The target was a 1,4-alpha-glucan branching enzyme from an unclassified Mesorhizobium.

Target sequence: MSEAMTTSNHEVIRAWIEAREGRPAVVAAQGKAATLRVDFGEGDEDLRPIEWEDFFKFLDDNNLAFVHQDMTAEGITSRFNKFVPRE

Starting minibinder sequence: QSLRENYEEMVKKLDLFIETGKSKPLYDLAEYVVDSSEERDLYDKIFEERREIKKKFSSEENKEERREALEELKEEAVELLEKIIEKLENQ

Folding the sequences together gives this model.
């Protein structure tokens, strides 16, 4: 069963990302504030790697939560994620 | 906004991701996603198929075959999106 879950727990987020061979990153467009990304190694040169400490500081400072799906309906590991404001 | 109202933007984001591999189009697409498993699985399906195409046709001599496969993936992405919209409209 594929379900999206929402969390701000640092340990859960880090474990989810690392299990999928992801790394913490940010992206900054010219004239826009930086925002968080997960880098799955697709070669996106716009992504700047950051340390986990900085990733989670940004998450907390900006009142963000992490939406993630663990498995697809077919039972395959999912990489779907997004960052949303905390309620 | 309904999925139908966002359709053209979603197609643009899918096409851009397939073309470039950049995360920004996928992140933008996720902002339009109504929280259904079908929409999230579309993301994963397109991501994985693109990765397989790039791996299968990785050499310079396969450049044209890679381009053709990516164009077919764009057509498949639209078909999948349309099936999702039709399914949700018939609930």
């Amino acid at each position: 069963m594929s379900e999206a879950m929402t969390t701000s727990n640092h340990e859960v987020i880090r474990a989810w990302i690392e299990a999928r061979e992801g790394r913490p990153a940010v992206v900054a467009a010219q004239g826009k504030a930086a925002t968080l990304r997960v880098d799955f190694g697709e070669g996106d040169e716009d992504l700047r790697p950051i340390e986990w400490e900085d990733f989670f500081k940004f998450l907390d400072d900006n009142n963000l939560a992490f939406v993630h799906q663990d498995m697809t309906a077919e039972g395959i590991t999912s990489r779907f994620n997004k960052f949303v404001p905390r309620e | 906004q309904s999925l139908r109202e966002n359709y053209e933007e979603m197609v643009k984001k899918l096409d851009l991701f397939i073309e470039t591999g950049k995360s920004k189009p996928l992140y933008d697409l996720a902002e339009y996603v109504v929280d259904s498993s079908e929409e999230r699985d579309l993301y994963d399906k397109i991501f994985e198929e693109r990765r397989e195409i790039k791996k299968k046709f990785s050499s310079e001599e396969n450049k044209e075959e890679r381009r053709e496969a990516l164009e077919e993936l764009k057509e498949e992405a639209v078909e999948l999106l349309e099936k999702i919209i039709e399914k949700l409209e018939n609930q």

All structures and binding changes described here were predicted computationally, and none was confirmed by measurement.

## Variant 1: R51K

With R51K, the binder was predicted to perform like the starting design, which remained the incumbent. In helix 3, R51 had formed a salt bridge with target E42 and a hydrogen bond to the backbone of target F40. Lysine lost these and still placed a positive charge near target R79, suggesting that the arginine's contacts offered little net benefit.

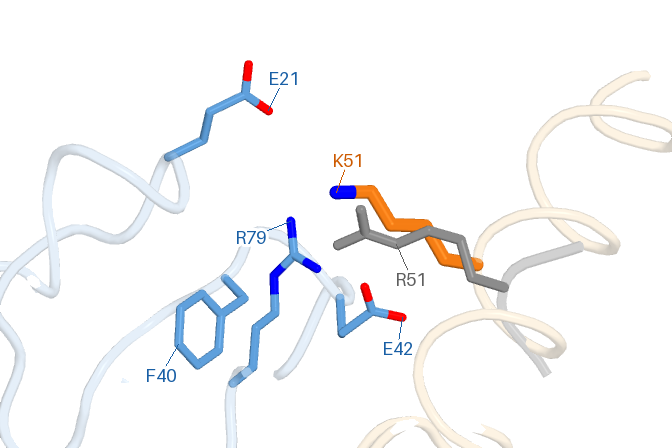
R51K is shown with the old side chain in gray, the new one in orange, and target E21, F40, E42 and R79 in blue. These views use one predicted model apiece and draw its polar contacts as dashes; the description keeps to bonds found in a majority of the models.

## Variant 2: K83E

Under K83E, predicted affinity moved upward, and the variant became the incumbent. Neither residue at this helix 4 position made steady contact with the target, so direct interactions did not explain the gain.

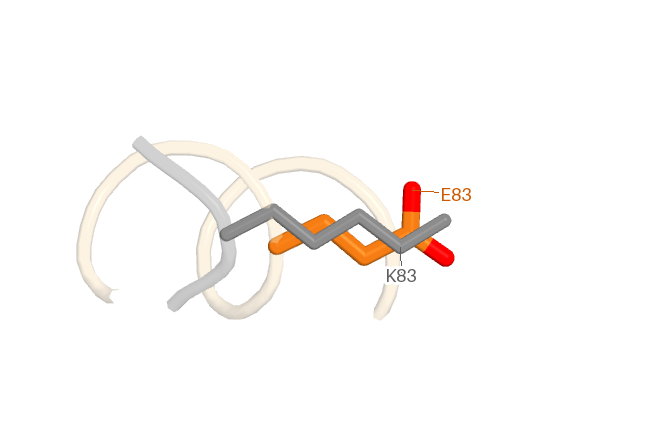
K83E is shown with no target residue close enough to draw.

## Variant 3: S23Y/S37Y/Y43W/R51D

For S23Y/S37Y/Y43W/R51D, computed binding was sharply down. In the incumbent, S23 hydrogen-bonded to target R37 and D44, S37 grazed the target's N-terminus, Y43 rested against target F80, and R51 paired with target E21. The variant could not be placed reliably on the target, leaving the effects of added bulk and reversed charge unresolved.

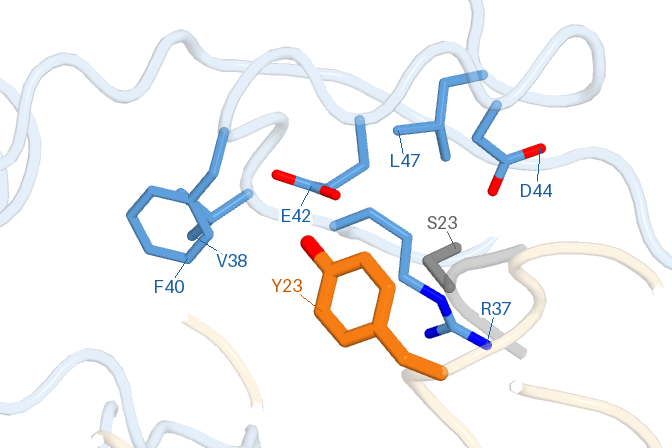
S23Y is overlaid on the incumbent's pose near target R37, V38, F40, E42, D44 and L47.

## Variant 4: D44Y

D44Y behaved in the model as a severely compromised binder. Binder D44, in helix 3, had hydrogen-bonded to target Q69 and S78 and to the backbone of target R79 and F80. Tyrosine kept only the packing against target T72, and new contacts elsewhere, including a salt bridge from binder E39 to target K82, did not compensate. This target loop probably suited a compact carboxylate, which can accept hydrogen bonds from closely spaced donors.

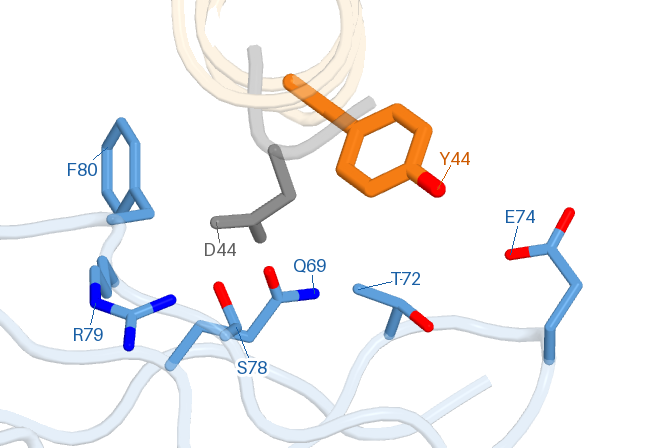
D44Y is shown with target Q69, T72, S78, R79 and F80.

## Variant 5: K22T

The K22T binder was predicted to underperform the incumbent. From a binder loop, K22 had lain against target D44 and formed a salt bridge with target D46. The shorter, neutral threonine reached only the former, and more distant contacts, such as binder V33 against target F80, also disappeared. Losing a polar partner for target D46 may have contributed.

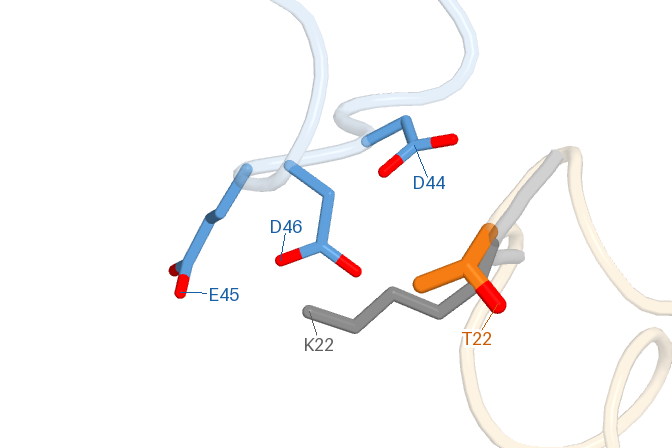
K22T is shown beside target D44, E45 and D46.

## Variant 6: G21P/K22N/K24E/V33F

Under G21P/K22N/K24E/V33F, modelled affinity did not move appreciably, and the incumbent stayed. Binder N22 replaced the salt bridge to target D46 with a hydrogen bond, while E24 gained a salt bridge with target R37 and packing against target V27. Binder P21 and F33 only brushed the target, and S23 lost its hydrogen bond to target R37. Gains and losses may have cancelled.

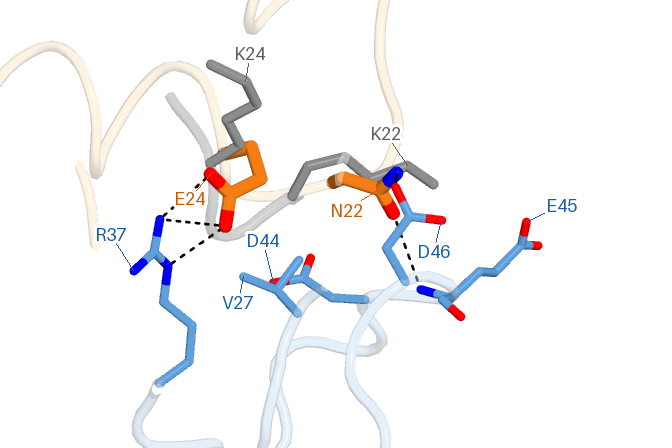
K22N and K24E are shown with target V27, R37, D44, E45 and D46.

## Variant 7: E68K

For E68K, predicted binding was flat, and the substitution was not kept. This helix 4 position had no lasting target contact with either charge. Binder R51 lost its salt bridge to target E21 at no apparent cost.

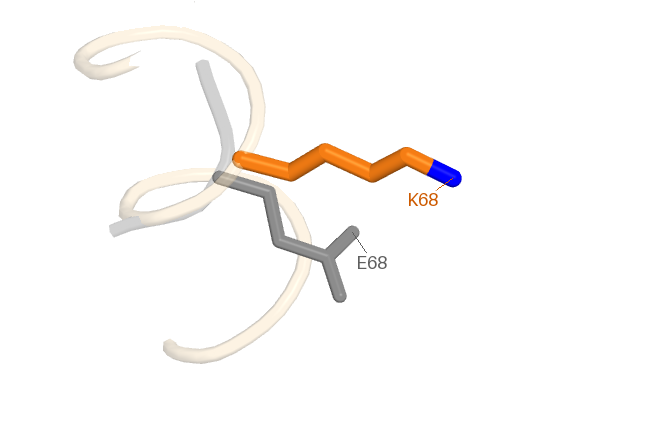
E68K is shown with no target residue within drawing range.

## Variant 8: E8P/K22L/V33F/F57Y

E8P/K22L/V33F/F57Y was modelled as a compromised binder. Like threonine, leucine at binder position 22 kept contact with target D44 but lost target D46. Binder F33 packed against target F80 as valine had, while positions 8 and 57 lay outside the interface. The missing salt bridge or a proline disturbing helix 1 could have been responsible, but the combination did not separate them.

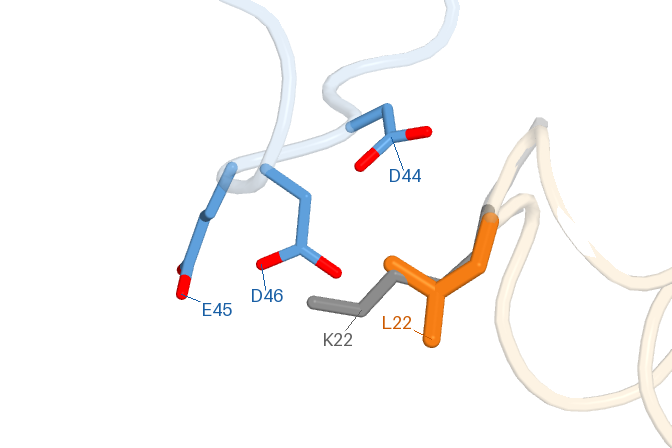
K22L is shown beside target D44, E45 and D46.

## Variant 9: S23Q

With S23Q, the binder was expected to underperform the incumbent. At the start of helix 2, the serine side chain had hydrogen-bonded to target R37 and D44. Glutamine reached instead to target E42, L47 and the V38 backbone, while binder Y27 and A30 lost contact with target F83 and K82, respectively. The longer side chain may have found its new partners at the expense of the helix's overall fit.

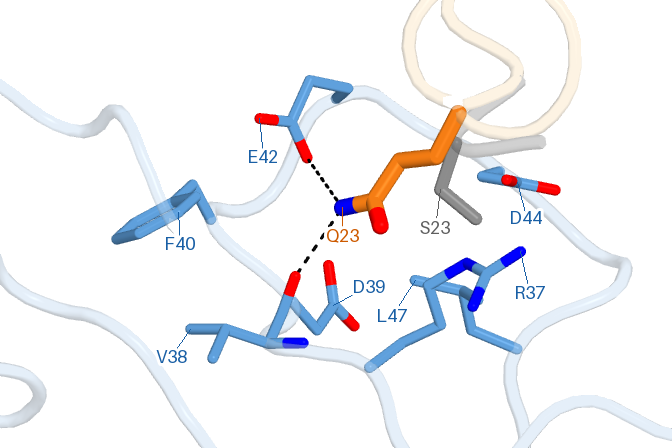
S23Q is shown among target R37, V38, E42, D44 and L47.

## Variant 10: S37P

Under S37P, computed affinity moved strongly upward, and the variant became the incumbent, retaining K83E. Serine had only grazed target M1 and S2, and proline merely grazed the latter. Elsewhere, binder S23 gained hydrogen bonds to target D46 and lost its bond to target R37, while binder K22 gave up its salt bridge. Proline restricts the backbone and often suits the start of a helix, so it may have steadied helix 3; its own contacts did not explain the gain.

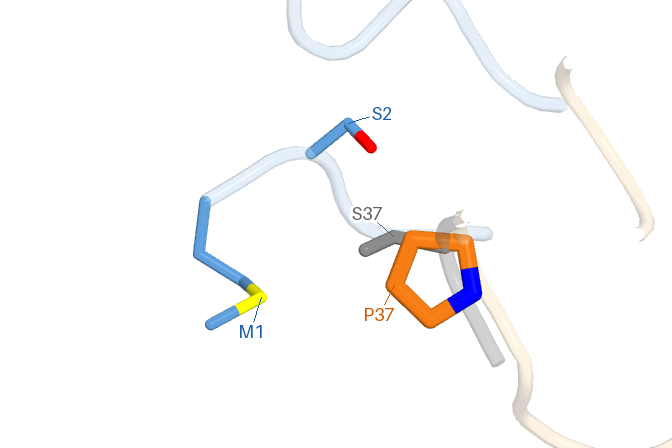
S37P is shown near target M1 and S2.

## Variant 11: P37A/Y43D/F47Y/R50L

For P37A/Y43D/F47Y/R50L, predicted binding was down steeply, and no dependable bound arrangement emerged. Besides removing the proline, these helix 3 substitutions replaced the ring lying against target F80 with a carboxylate and removed the arginine that paired with target E42 and D44. Binder F47 had only skimmed target E42. The loss could not be assigned to any single change.

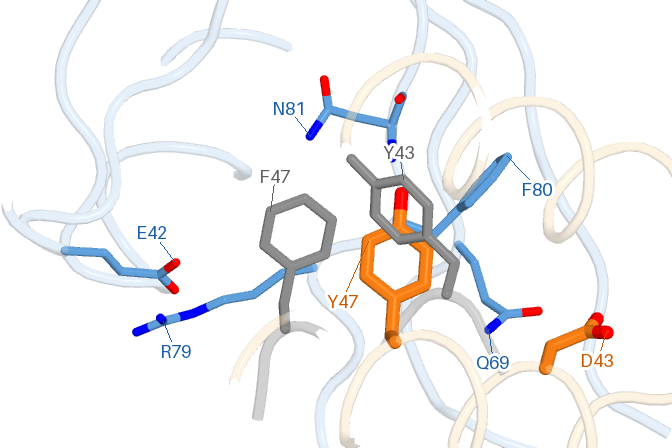
Y43D and F47Y are overlaid on the incumbent's pose with target E42, Q69, R79, F80 and N81.

## Variant 12: K12E

K12E behaved as a much weaker binder in the prediction. This helix 1 position had no steady target contact before or after, yet binder K22 regained its salt bridge to target D46, and binder S23 switched from target D46 back to target R37. The rearrangement seen with S37P was thus reversed, although the contacts did not reveal how a remote charge could do this.

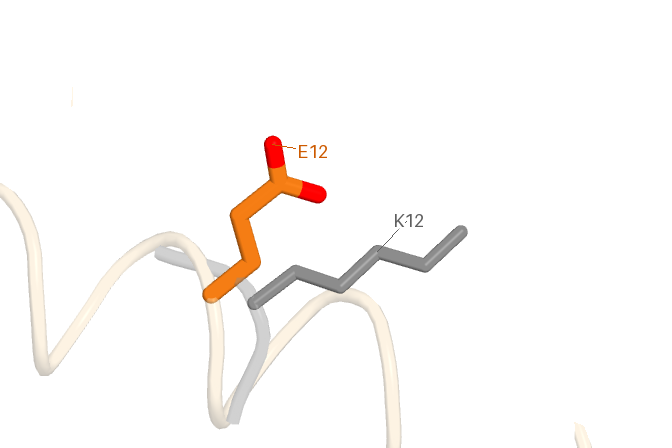
K12E is shown with the old binder laid onto the new pose and no target residue near enough to draw.

## Variant 13: Y43W

The Y43W binder was predicted to underperform the incumbent by a wide margin. Tyrosine had packed against target F80, and tryptophan touched target R79 as well. However, binder K22 and S23 reverted to their earlier partners, as with K12E. The larger ring may have shifted the binder, illustrating that extra local contact need not improve the whole interface.

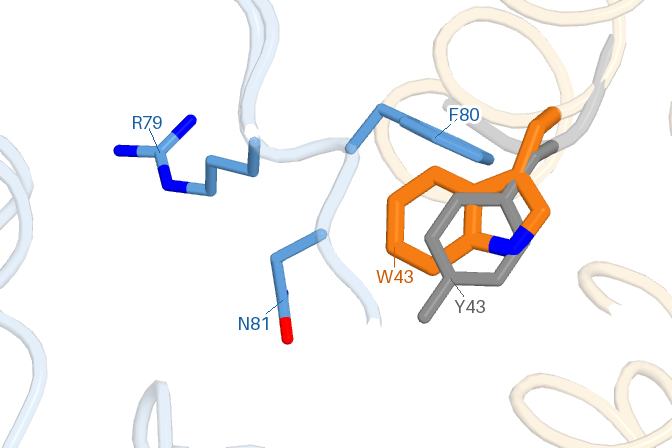
Y43W is shown against target R79, F80 and N81.

## Variant 14: S23N

Under S23N, modelled affinity moved sharply downward. Serine had nestled against target D44 and hydrogen-bonded to target D46, whereas asparagine made only glancing contact with the former. Binder K24, Y27 and A30 also lost hydrogen bonds to the target. Together with S23Q, this suggested that polarity was not enough and that position 23 also needed to be small.

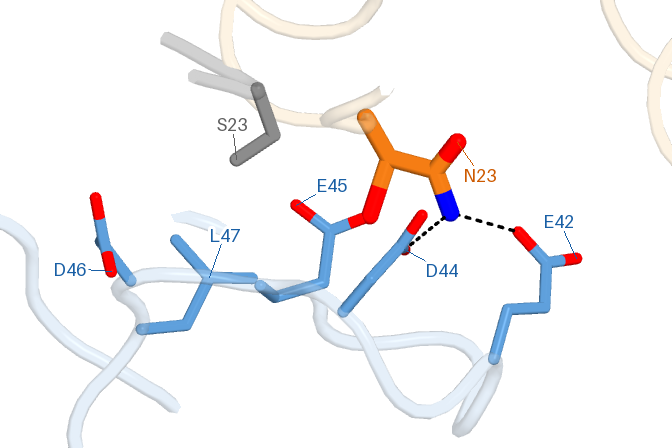
S23N is shown with target E42, D44, E45, D46 and L47.

## Variant 15: D44E

For D44E, computed binding was down. Glutamate preserved the hydrogen bonds to target S78 and the backbone of target R79 and F80, but binder D41, a helical turn away, lost its contacts with target Q69, T72 and A73. Accommodating the extra methylene probably displaced this neighbour, so even a conservative substitution carried a cost.

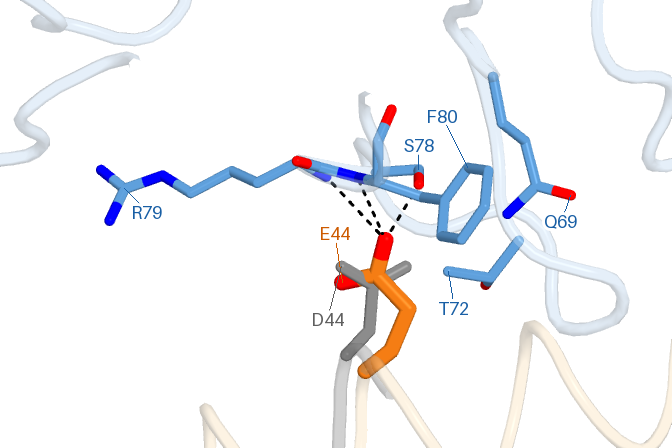
D44E is shown with target Q69, T72, S78, R79 and F80.

## Variant 16: D28K

D28K was modelled as a poorer binder than the incumbent. In helix 2, D28 had formed a salt bridge with target R37, which lysine scarcely touched. Exchanging an attractive charge for a like charge was the simplest explanation.

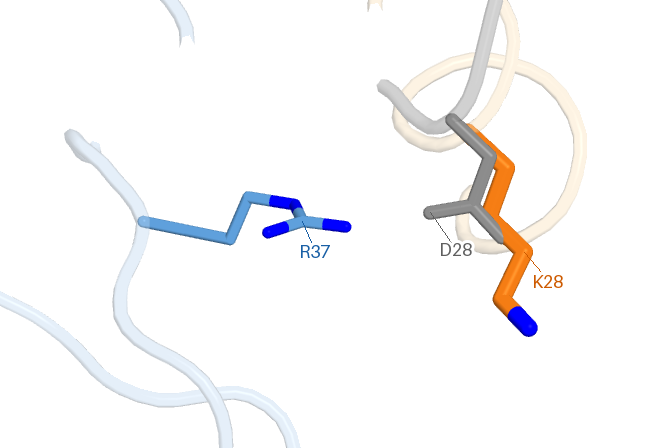
D28K is shown beside target R37.

## Variant 17: Y27M/R40L/D44T/R51K

With Y27M/R40L/D44T/R51K, the binder was predicted to fall far short of the incumbent, and its placement was uncertain. Binder Y27 had packed against target R37 and L47 and hydrogen-bonded to target D44. Binder R40 and D44 had supplied hydrogen bonds around target Q69 and S78, and R51 had paired with target E42. R51K alone had been neutral in the starting design, which cast suspicion on the other substitutions without singling one out.

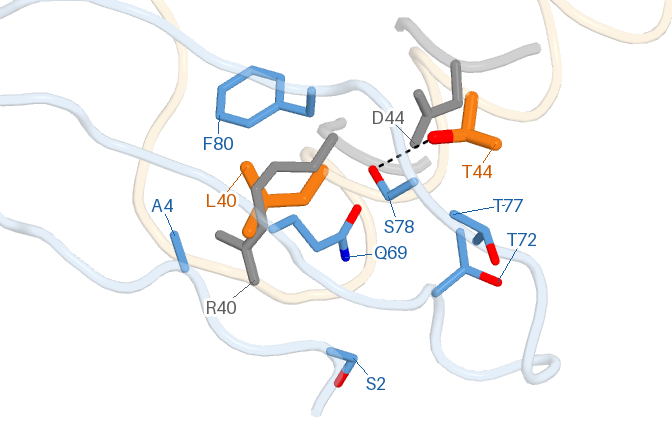
R40L and D44T are shown with target S2, A4, Q69, T72, S78 and F80.

## Variant 18: V33I/E39L/N62L/L88E

Under V33I/E39L/N62L/L88E, predicted affinity moved upward, and all four substitutions passed into the new incumbent. In the binder loop before helix 3, I33 kept valine's packing against target F80 and its backbone hydrogen bond to target K82. The other positions made no steady target contact. A fuller hydrophobic fit or changes within the binder might have helped, but the contacts did not identify a cause.

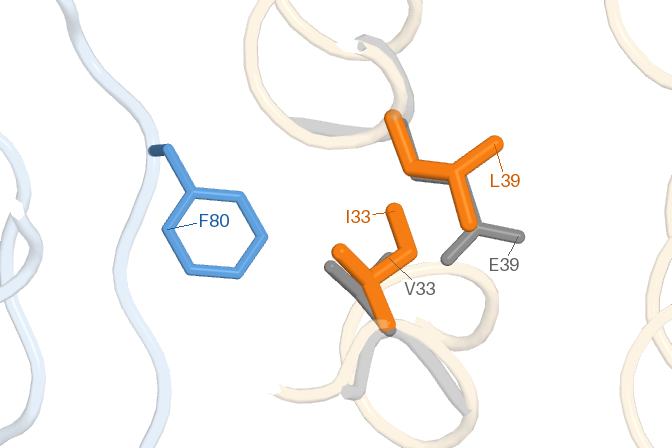
V33I and E39L are shown with target F80.

## Variant 19: R40S

For R40S, modelled binding was down, and the incumbent was retained. From helix 3, arginine had hydrogen-bonded to target Q69 and the S2 backbone while lying against target A4, Q69 and F80. Serine kept only the F80 contact, apparently being too short to span these parts of the target.

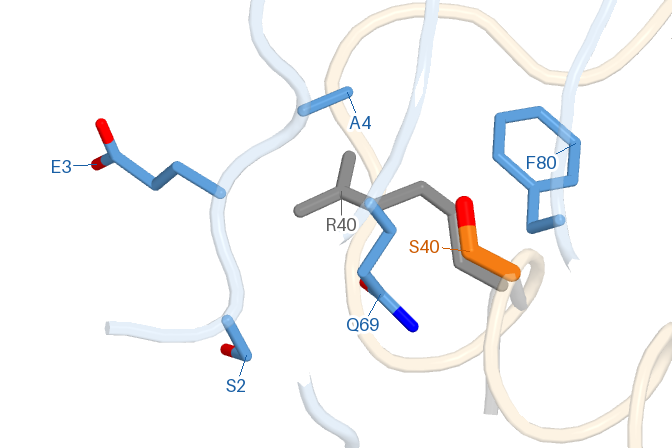
R40S is shown with target S2, E3, A4, Q69 and F80.

## The resulting design

The best design was variant 18, which carried V33I/S37P/E39L/N62L/K83E/L88E relative to the start and was predicted to bind far better.

Final sequence: QSLRENYEEMVKKLDLFIETGKSKPLYDLAEYIVDSPELRDLYDKIFEERREIKKKFSSEELKEERREALEELKEEAVELLEEIIEKEENQ

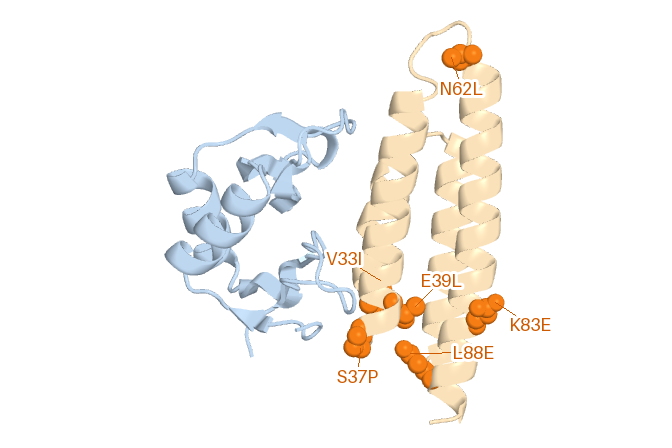
The final complex is shown with the target in pale blue, the binder in pale orange, and side chains that differ from the start as orange spheres.

The predictions favored a helix 3 closely matched to the target's loops around Q69 and S78 to F80. On the binder, this meant a long, hydrogen-bonding arginine at 40, tyrosine rather than tryptophan at 43, and aspartate at 44, where even glutamate fared worse. Binder D41 added hydrogen bonds, although it was never varied. Binder R50 and R51 supplied positive charge beside target E42, with lysine tolerated at 51 in the starting design.

Along the binder's helix 2, the favored residues were a small serine at 23, beside target D44, and aspartate rather than lysine at 28, near target R37. Binder Y27 lay against target R37 and D44, while A30 and I33 offered nonpolar surface to target F80 and backbone hydrogen bonds to target K82, though none of these was tested alone. Lysine at binder position 22 appeared useful before S37P but lay outside the final interface.

The predictions disfavored enlarging binder residues 23, 43 or 44, shortening R40, and reversing the charge of K12 or D28. They favored keeping the central contacts intact and making changes at the rim or beyond it, such as proline at 37 and glutamate at 83.